# Side-chain replacements in a nanobody against an OmpA-like domain

The target is an OmpA-like domain-containing protein from Pseudomonadota: MNKLKIVGHTDDVGNPEYNQKLSEERAQSVANLFLTHGFKKENIYVIGRGSTQPYVPNTTNENRAINRRVAIVIIP

The starting nanobody, numbered sequentially along its chain: QVQLVESGGGSVQAGGSLRLSCAASGYTPGILSMAWFRQAPGKGDERVAVILPIIGLTNYADSVKGRFTISQDNAKNTVYLQMNSLKPEDTALYYCASRRFDADTGITTNWGQGTQVTVSS

The two are predicted to dock like this:
């Protein structure tokens, strides 16, 4: 019985409130796919982090593209 | 950019087995699901099997349950479809699809070209 934490992220371009909302929307879109395949809603947690948790420094266009991501964490 | 290449199709007599492969090339972080579809002549597309690689969840169409098995190679971006107890009605073009998150377009589907499976009586 695995639970999933689905975390949306942005790069550092744009204002923080917009990026928070965008990151939440990104995470929800991935959650919707899992729900379509029968994963239960009570076992999915959707979180947006805006630009506050970069995976790599926002120093190049390539790195900014990497930061525009959705991460999935399995919670035992 | 994800490219999907199917292999393993061919001709087999009813009751036989085939194993299809779908190899994803290009580095593909963020693959959310891999699926096999089939299209028989004069019929619509049917989703045959799906796997969610991160959690290992699998689902099958009722028409193939107990005969087909989807699996993945944990060292590669490759999924397999083991097809046993094949019937003439399994004759179709089999193709794979992947779904991933894309920051510009959202949930994006990539399609393979397909591999033909023909099952003789």
């Amino acid at each position: 019985m695995n639970k999933l934490k689905i975390v949306g992220h942005t790069d550092d371009v744009g204002n923080p409130e917009y990026n928070q909302k965008l990151s939440e929307e990104r995470a929800q879109s991935v959650a919707n796919l899992f729900l379509t395949h029968g994963f239960k809603k009570e076992n999915i947690y959707v979180i947006g982090r805006g630009s506050t948790q970069p995976y790599v420094p926002n120093t190049t266009n390539e790195n900014r593209a990497i930061n525009r991501r959705v991460a999935i964490v399995i919670i035992p | 950019q994800v490219q999907l290449v199917e292999s393993g199709g061919g001709s087999v007599q009813a009751g036989g087995s085939l194993r299809l492969s779908c190899a994803a090339s290009g580095y593909t972080p963020g693959i959310l699901s891999m699926a096999w579809f089939r299209q028989a002549p004069g019929k619509g597309d049917e989703r045959v099997a799906v796997i969610l690689p991160i959690i290992g969840l699998t689902n099958y169409a009722d028409s193939v349950k107990g005969r087909f098995t989807i699996s993945q190679d944990n060292a590669k971006n490759t999924v397999y479809l083991q097809m046993n107890s094949l019937k003439p009605e399994d004759t179709a073009l089999y193709y794979c699809a992947s779904r991933r998150f894309d920051a510009d377009t959202g949930i994006t589907t990539n399609w393979g070209q397909g591999t033909q499976v023909t099952v003789s009586s």

All structures and binding outcomes here are computed predictions, not laboratory measurements.

## L32Q/I54P

The binder's L32, in CDR1, rests on target helix residues V30 and L33, while I54, in CDR2, meets strand residues I72 and I74. Mutant L32Q/I54P is predicted to lower affinity relative to the parent sequence, meaning the best design so far. Neither new residue keeps a steady contact, and the pose shifts. Polar glutamine and rigid proline probably suit this hydrophobic surface poorly.

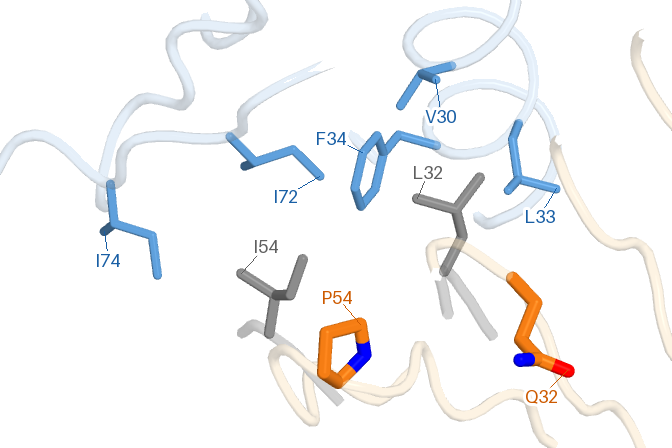
L32Q/I54P near target V30, L33, I72 and I74, with old side chains gray, new ones orange and target residues blue. Throughout, dashed lines are the polar contacts of just the one model drawn; the description keeps to bonds found in a majority of the models.

## V50Y/A103T

V50, in CDR2, touches target H37, and A103, in CDR3, touches target loop residue R68. Under V50Y/A103T, modelled binding is worse. Y50 hydrogen-bonds to the backbone of target H37 and T103 reaches target R26, but binder N59 loses its own bond to that backbone. The new bond may merely replace an old one.

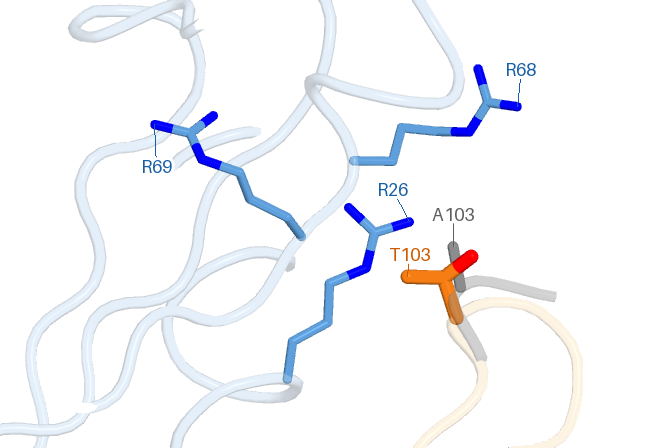
A103T beside target R26, R68 and R69.

## I54W/I55V

I54 lies against target I72 and I74, and its CDR2 neighbour I55 against L4, F34, F39 and I74. Engineered into the parent sequence, I54W/I55V tightens predicted binding and is carried forward. W54 touches target I72, and V55 covers I72 and I74. Elsewhere, binder S33 gains a hydrogen bond to target H37, and framework R47 gains one to the backbone of target T36. The benefit may come from this resettling, and neither replacement can be credited alone.

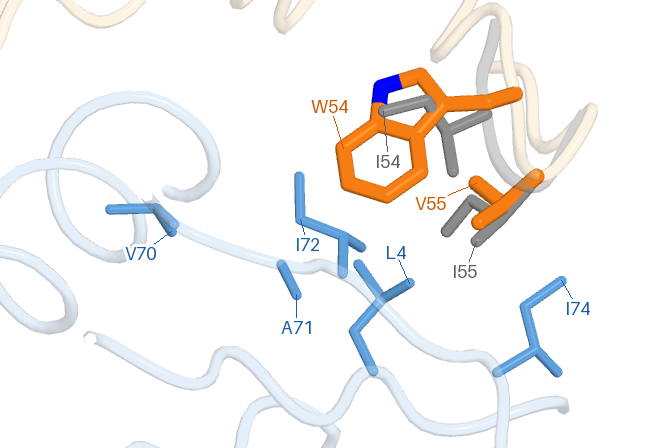
I54W/I55V near target L4, I72 and I74, with the old binder superimposed on the new pose.

## V50T/N59T

V50 contacts target H37, while N59, also in CDR2, now sits against target loop residues G38 and F39. The complex bearing V50T/N59T is predicted to be far looser than the parent's. T50 still touches H37, but T59 has no lasting contact and binder S33 loses its hydrogen bond. Weaker coverage of this helix end and loop is a plausible cause.

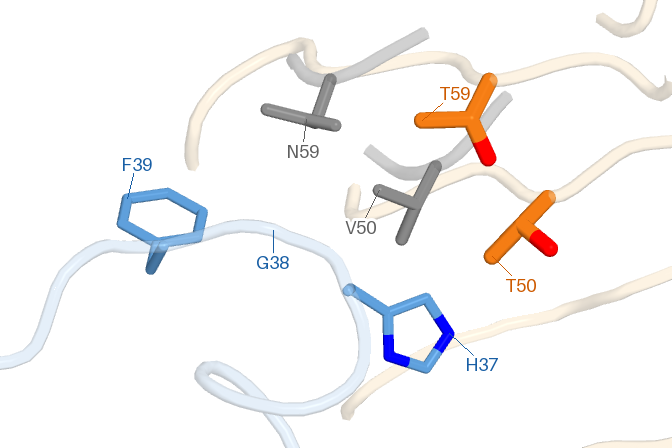
V50T/N59T beside target H37, G38 and F39.

## L32V/N59F

L32 now spans target V30, L33 and F34, and N59 meets G38 and F39. With L32V/N59F, the computed outcome is a steep decline in binding. V32 touches target F34 and I72 but leaves V30 and L33, while F59 keeps only F39. Valine may be too short to cover the helix, though the phenylalanine could also contribute.

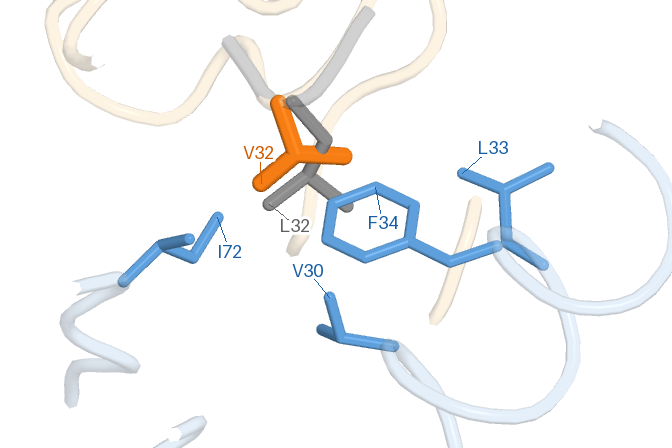
L32V among target V30, L33, F34 and I72.

## T58P/R99H

T58, in CDR2, only grazes target F39, and R99, in CDR3, leans on target L33. T58P/R99H tightens the binder's predicted grip, and this mutant becomes the parent sequence. Both positions keep their partners, while binder R47 gains packing on target T36 and trades its bond to the H37 backbone for one to the side chain. Proline may stiffen CDR2, and largely uncharged histidine may suit a leucine neighbour better than arginine does.

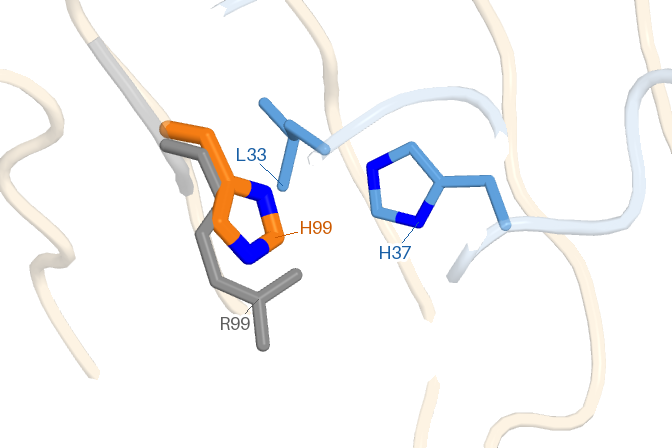
R99H beside target L33 and H37.

## L52M/A103V

L52, in CDR2, nestles against target L4, F34 and F39, and A103 touches R68. L52M/A103V is predicted to lower affinity sharply. M52 loses target L4, V103 adds R26, and binder R47 loses its side-chain bond to H37. Flexible methionine may fill the hydrophobic cluster less well, or valine may displace CDR3.

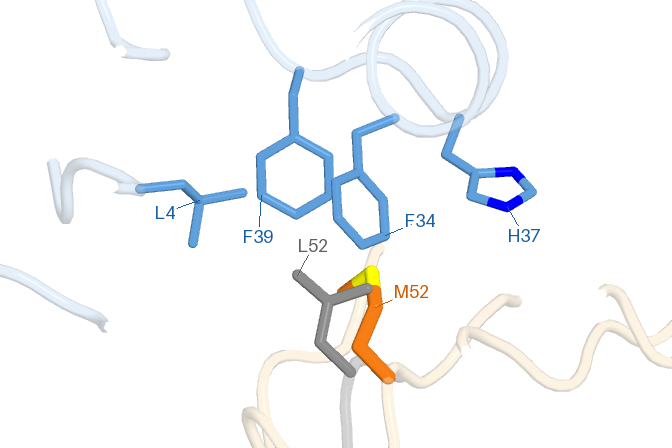
L52M among target L4, F34, H37 and F39.

## L57N/A103W

L57, in CDR2, covers target N2, L4 and F39, whereas A103 meets only R68. Under L57N/A103W, predicted binding is much worse. W103 spreads across target H9, T10, L22, R26, R68 and R69, with a backbone hydrogen bond to R26. N57, however, abandons leucine's partners for I74. The tryptophan's broad contact may not repay the hydrophobic packing lost, or its bulk may itself be costly.

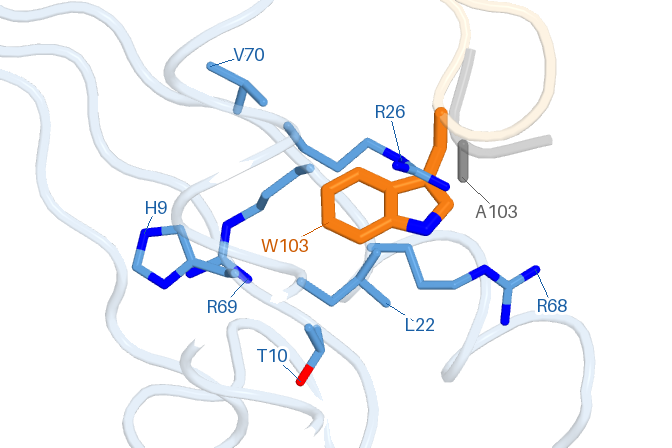
A103W among target H9, T10, L22, R26, R68 and R69.

## F101I/I107L

In CDR3, F101 contacts target R26, R69 and V70, and I107 lies along the helix at S29, V30 and L33. Introducing F101I/I107L greatly loosens modelled binding. I101 retains only V70 and L107 only L33, although binder D104 gains a salt bridge to target R68. The flat ring and the branched isoleucine probably provide a fit that these equally greasy substitutes lack.

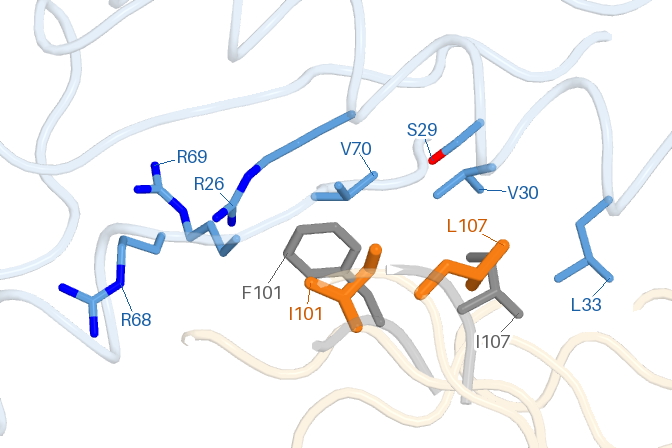
F101I/I107L near target R26, S29, V30, L33, R69 and V70.

## L32I/A103I

L32 sits on target V30, L33 and F34, and A103 on R68. The L32I/A103I complex is expected to be far looser than the parent's. I32 keeps those partners and adds I72, while I103 adds R26 and R69. Binder F101 loses target R69, which hints at crowding in CDR3, but the contacts do not explain so large a drop.

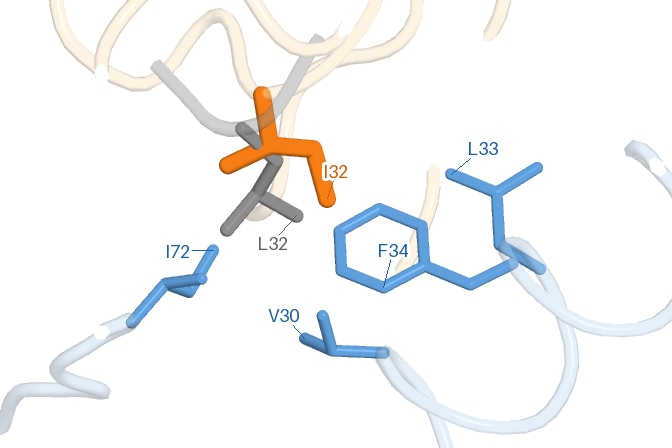
L32I among target V30, L33, F34 and I72.

## S33L/A103Q

S33, in CDR1, hydrogen-bonds to target H37, and A103 touches R68. The computed result of S33L/A103Q is a large decline in binding. The new leucine meets target F34 and H37 but cannot make serine's bond, and binder R47 also loses its bond to H37. Q103 still touches R68. Although binder N59 and H99 form new bonds to H37, the original arrangement may fit better.

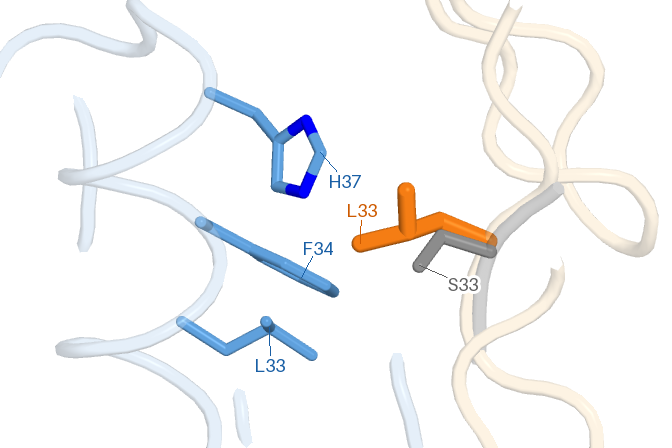
Binder S33L beside target L33, F34 and H37.

## V55A/N59Q

V55 touches target I74, and N59 touches G38 and F39. V55A/N59Q leaves the predicted grip about as it was, and the parent sequence stays. A55 still reaches I74, binder W54 joins it there, and Q59 keeps F39. These positions seem to tolerate conservative replacements that preserve their main partners.

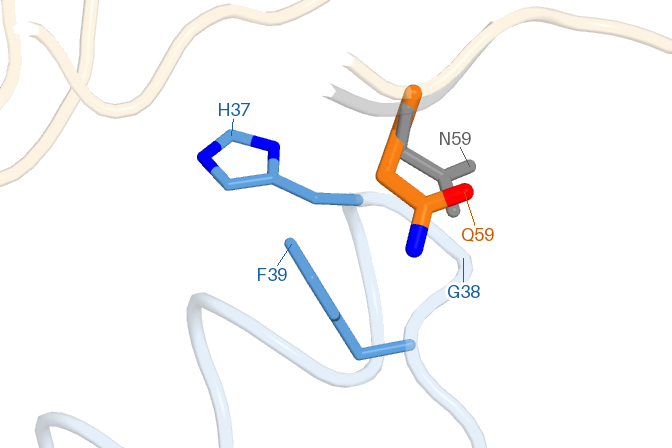
N59Q beside target H37, G38 and F39.

## S33K/I107D

S33 bonds to target H37, while I107 covers target S29, V30 and L33. S33K/I107D is predicted to reduce affinity severely. No reliable bound arrangement emerges, so its contacts cannot be read. Burying charges in a largely hydrophobic interface is a likely penalty.

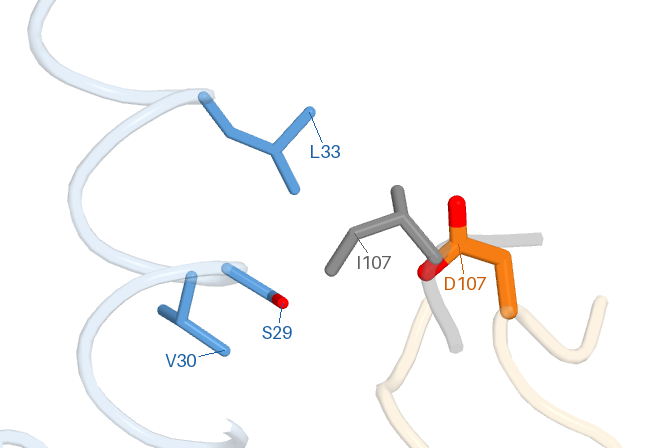
I107D with target S29, V30 and L33.

## V50L/I107T

V50 contacts target H37 and F39, and I107 contacts S29, V30 and L33. Under V50L/I107T, computed binding is far worse. T107 keeps its partners, but L50 leaves H37, binder S33 loses its hydrogen bond, and L32 slips off target L33 and F34. Leucine may disturb the fit around the histidine, while threonine offers the helix less hydrophobic surface.

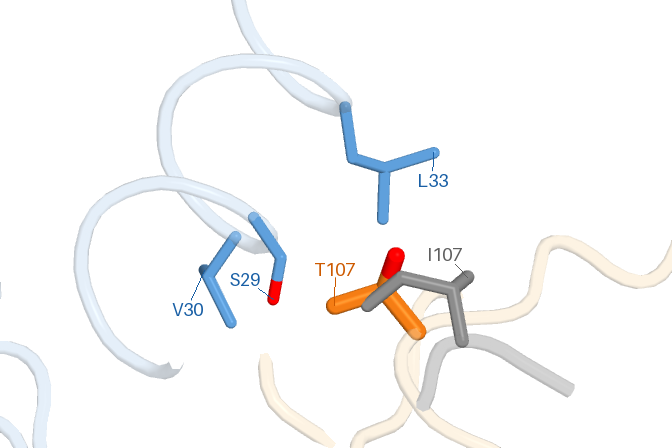
I107T beside target S29, V30 and L33.

## L32F/I107L

L32 rests on target V30, L33 and F34, and I107 on S29, V30 and L33. Placed in the parent sequence, L32F/I107L loosens predicted binding greatly. F32 adds target I72, but L107 again holds only L33, and binder S33 and R47 lose their bonds to target H37 and T36, respectively. Both positions appear to need a particular shape as well as hydrophobicity.

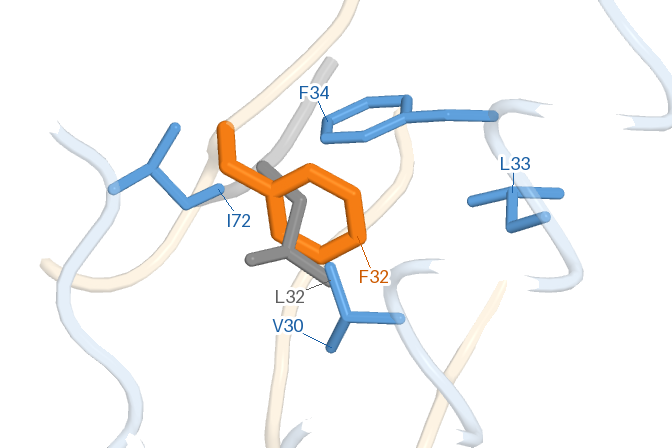
L32F among target V30, L33, F34 and I72.

## L57S/I107W

L57 lies over target N2, L4 and F39, and I107 over S29, V30 and L33. The L57S/I107W complex is predicted to be much looser than the parent's. Its pose is too uncertain to assign contacts. Serine probably leaves a hydrophobic patch uncovered, and tryptophan may be too bulky beside the helix.

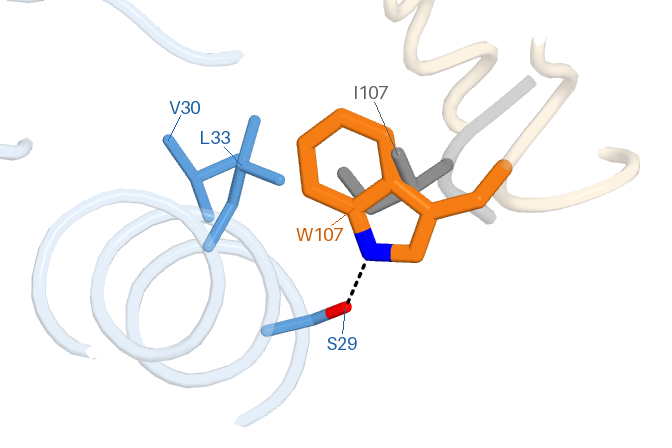
I107W with target S29, V30 and L33.

## M34R/T105R

Neither M34, in CDR1, nor T105, in CDR3, steadily touches the target. With M34R/T105R, predicted binding improves, and both replacements are kept. Neither arginine makes a steady contact either, so the contacts do not explain the gain. An indirect effect on loop shape or overall charge is possible.

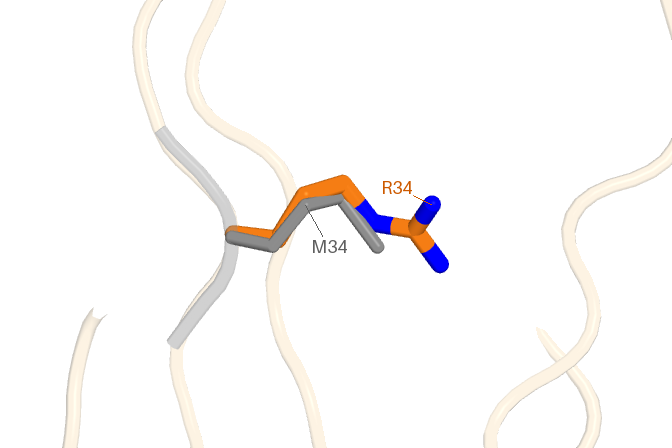
M34R, with no target residue near enough to be drawn.

## What the predictions favor

The best design carries M34R/I54W/I55V/T58P/R99H/T105R. It is predicted to bind far better than the starting nanobody, with a confidently modelled interface.

Its sequence is: QVQLVESGGGSVQAGGSLRLSCAASGYTPGILSRAWFRQAPGKGDERVAVILPWVGLPNYADSVKGRFTISQDNAKNTVYLQMNSLKPEDTALYYCASHRFDADRGITTNWGQGTQVTVSS

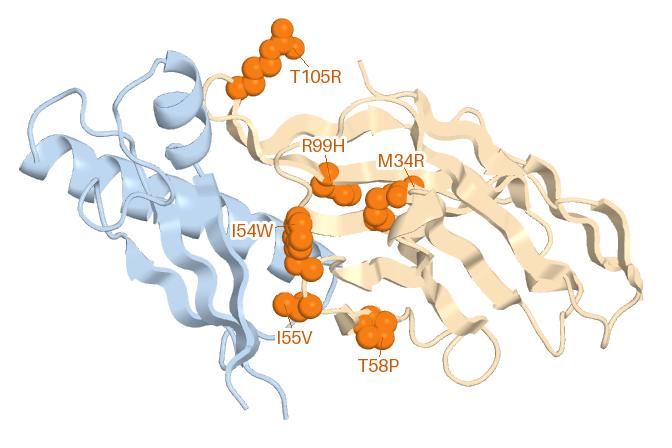
The final complex, with the target pale blue, the binder pale orange and side chains that differ from the start as orange spheres.

The predictions favor closely fitting hydrophobic side chains. Binder L32 and I107 cover the target helix around V30, with H99 beside target L33. Binder V50, L52, V55 and L57 cover the patch formed by target L4, F39, I72 and I74 and the adjacent helix end. The aromatic ring of binder F101 meets target R26, R69 and V70. Polar anchoring comes from small binder S33 and framework R47, which hydrogen-bond to target H37, with R47 also bonding to the T36 backbone.

Binder positions 55 and 59 allow some conservative variation, while alanine remains the safest choice at 103. Since every mutant pairs its replacements, these individual preferences are inferences. The predictions argue against polar or charged residues on the hydrophobic patches, against reshaping binder L32 or I107, and against adding bulk simply to gain contacts, especially at the expense of the bonds around target H37.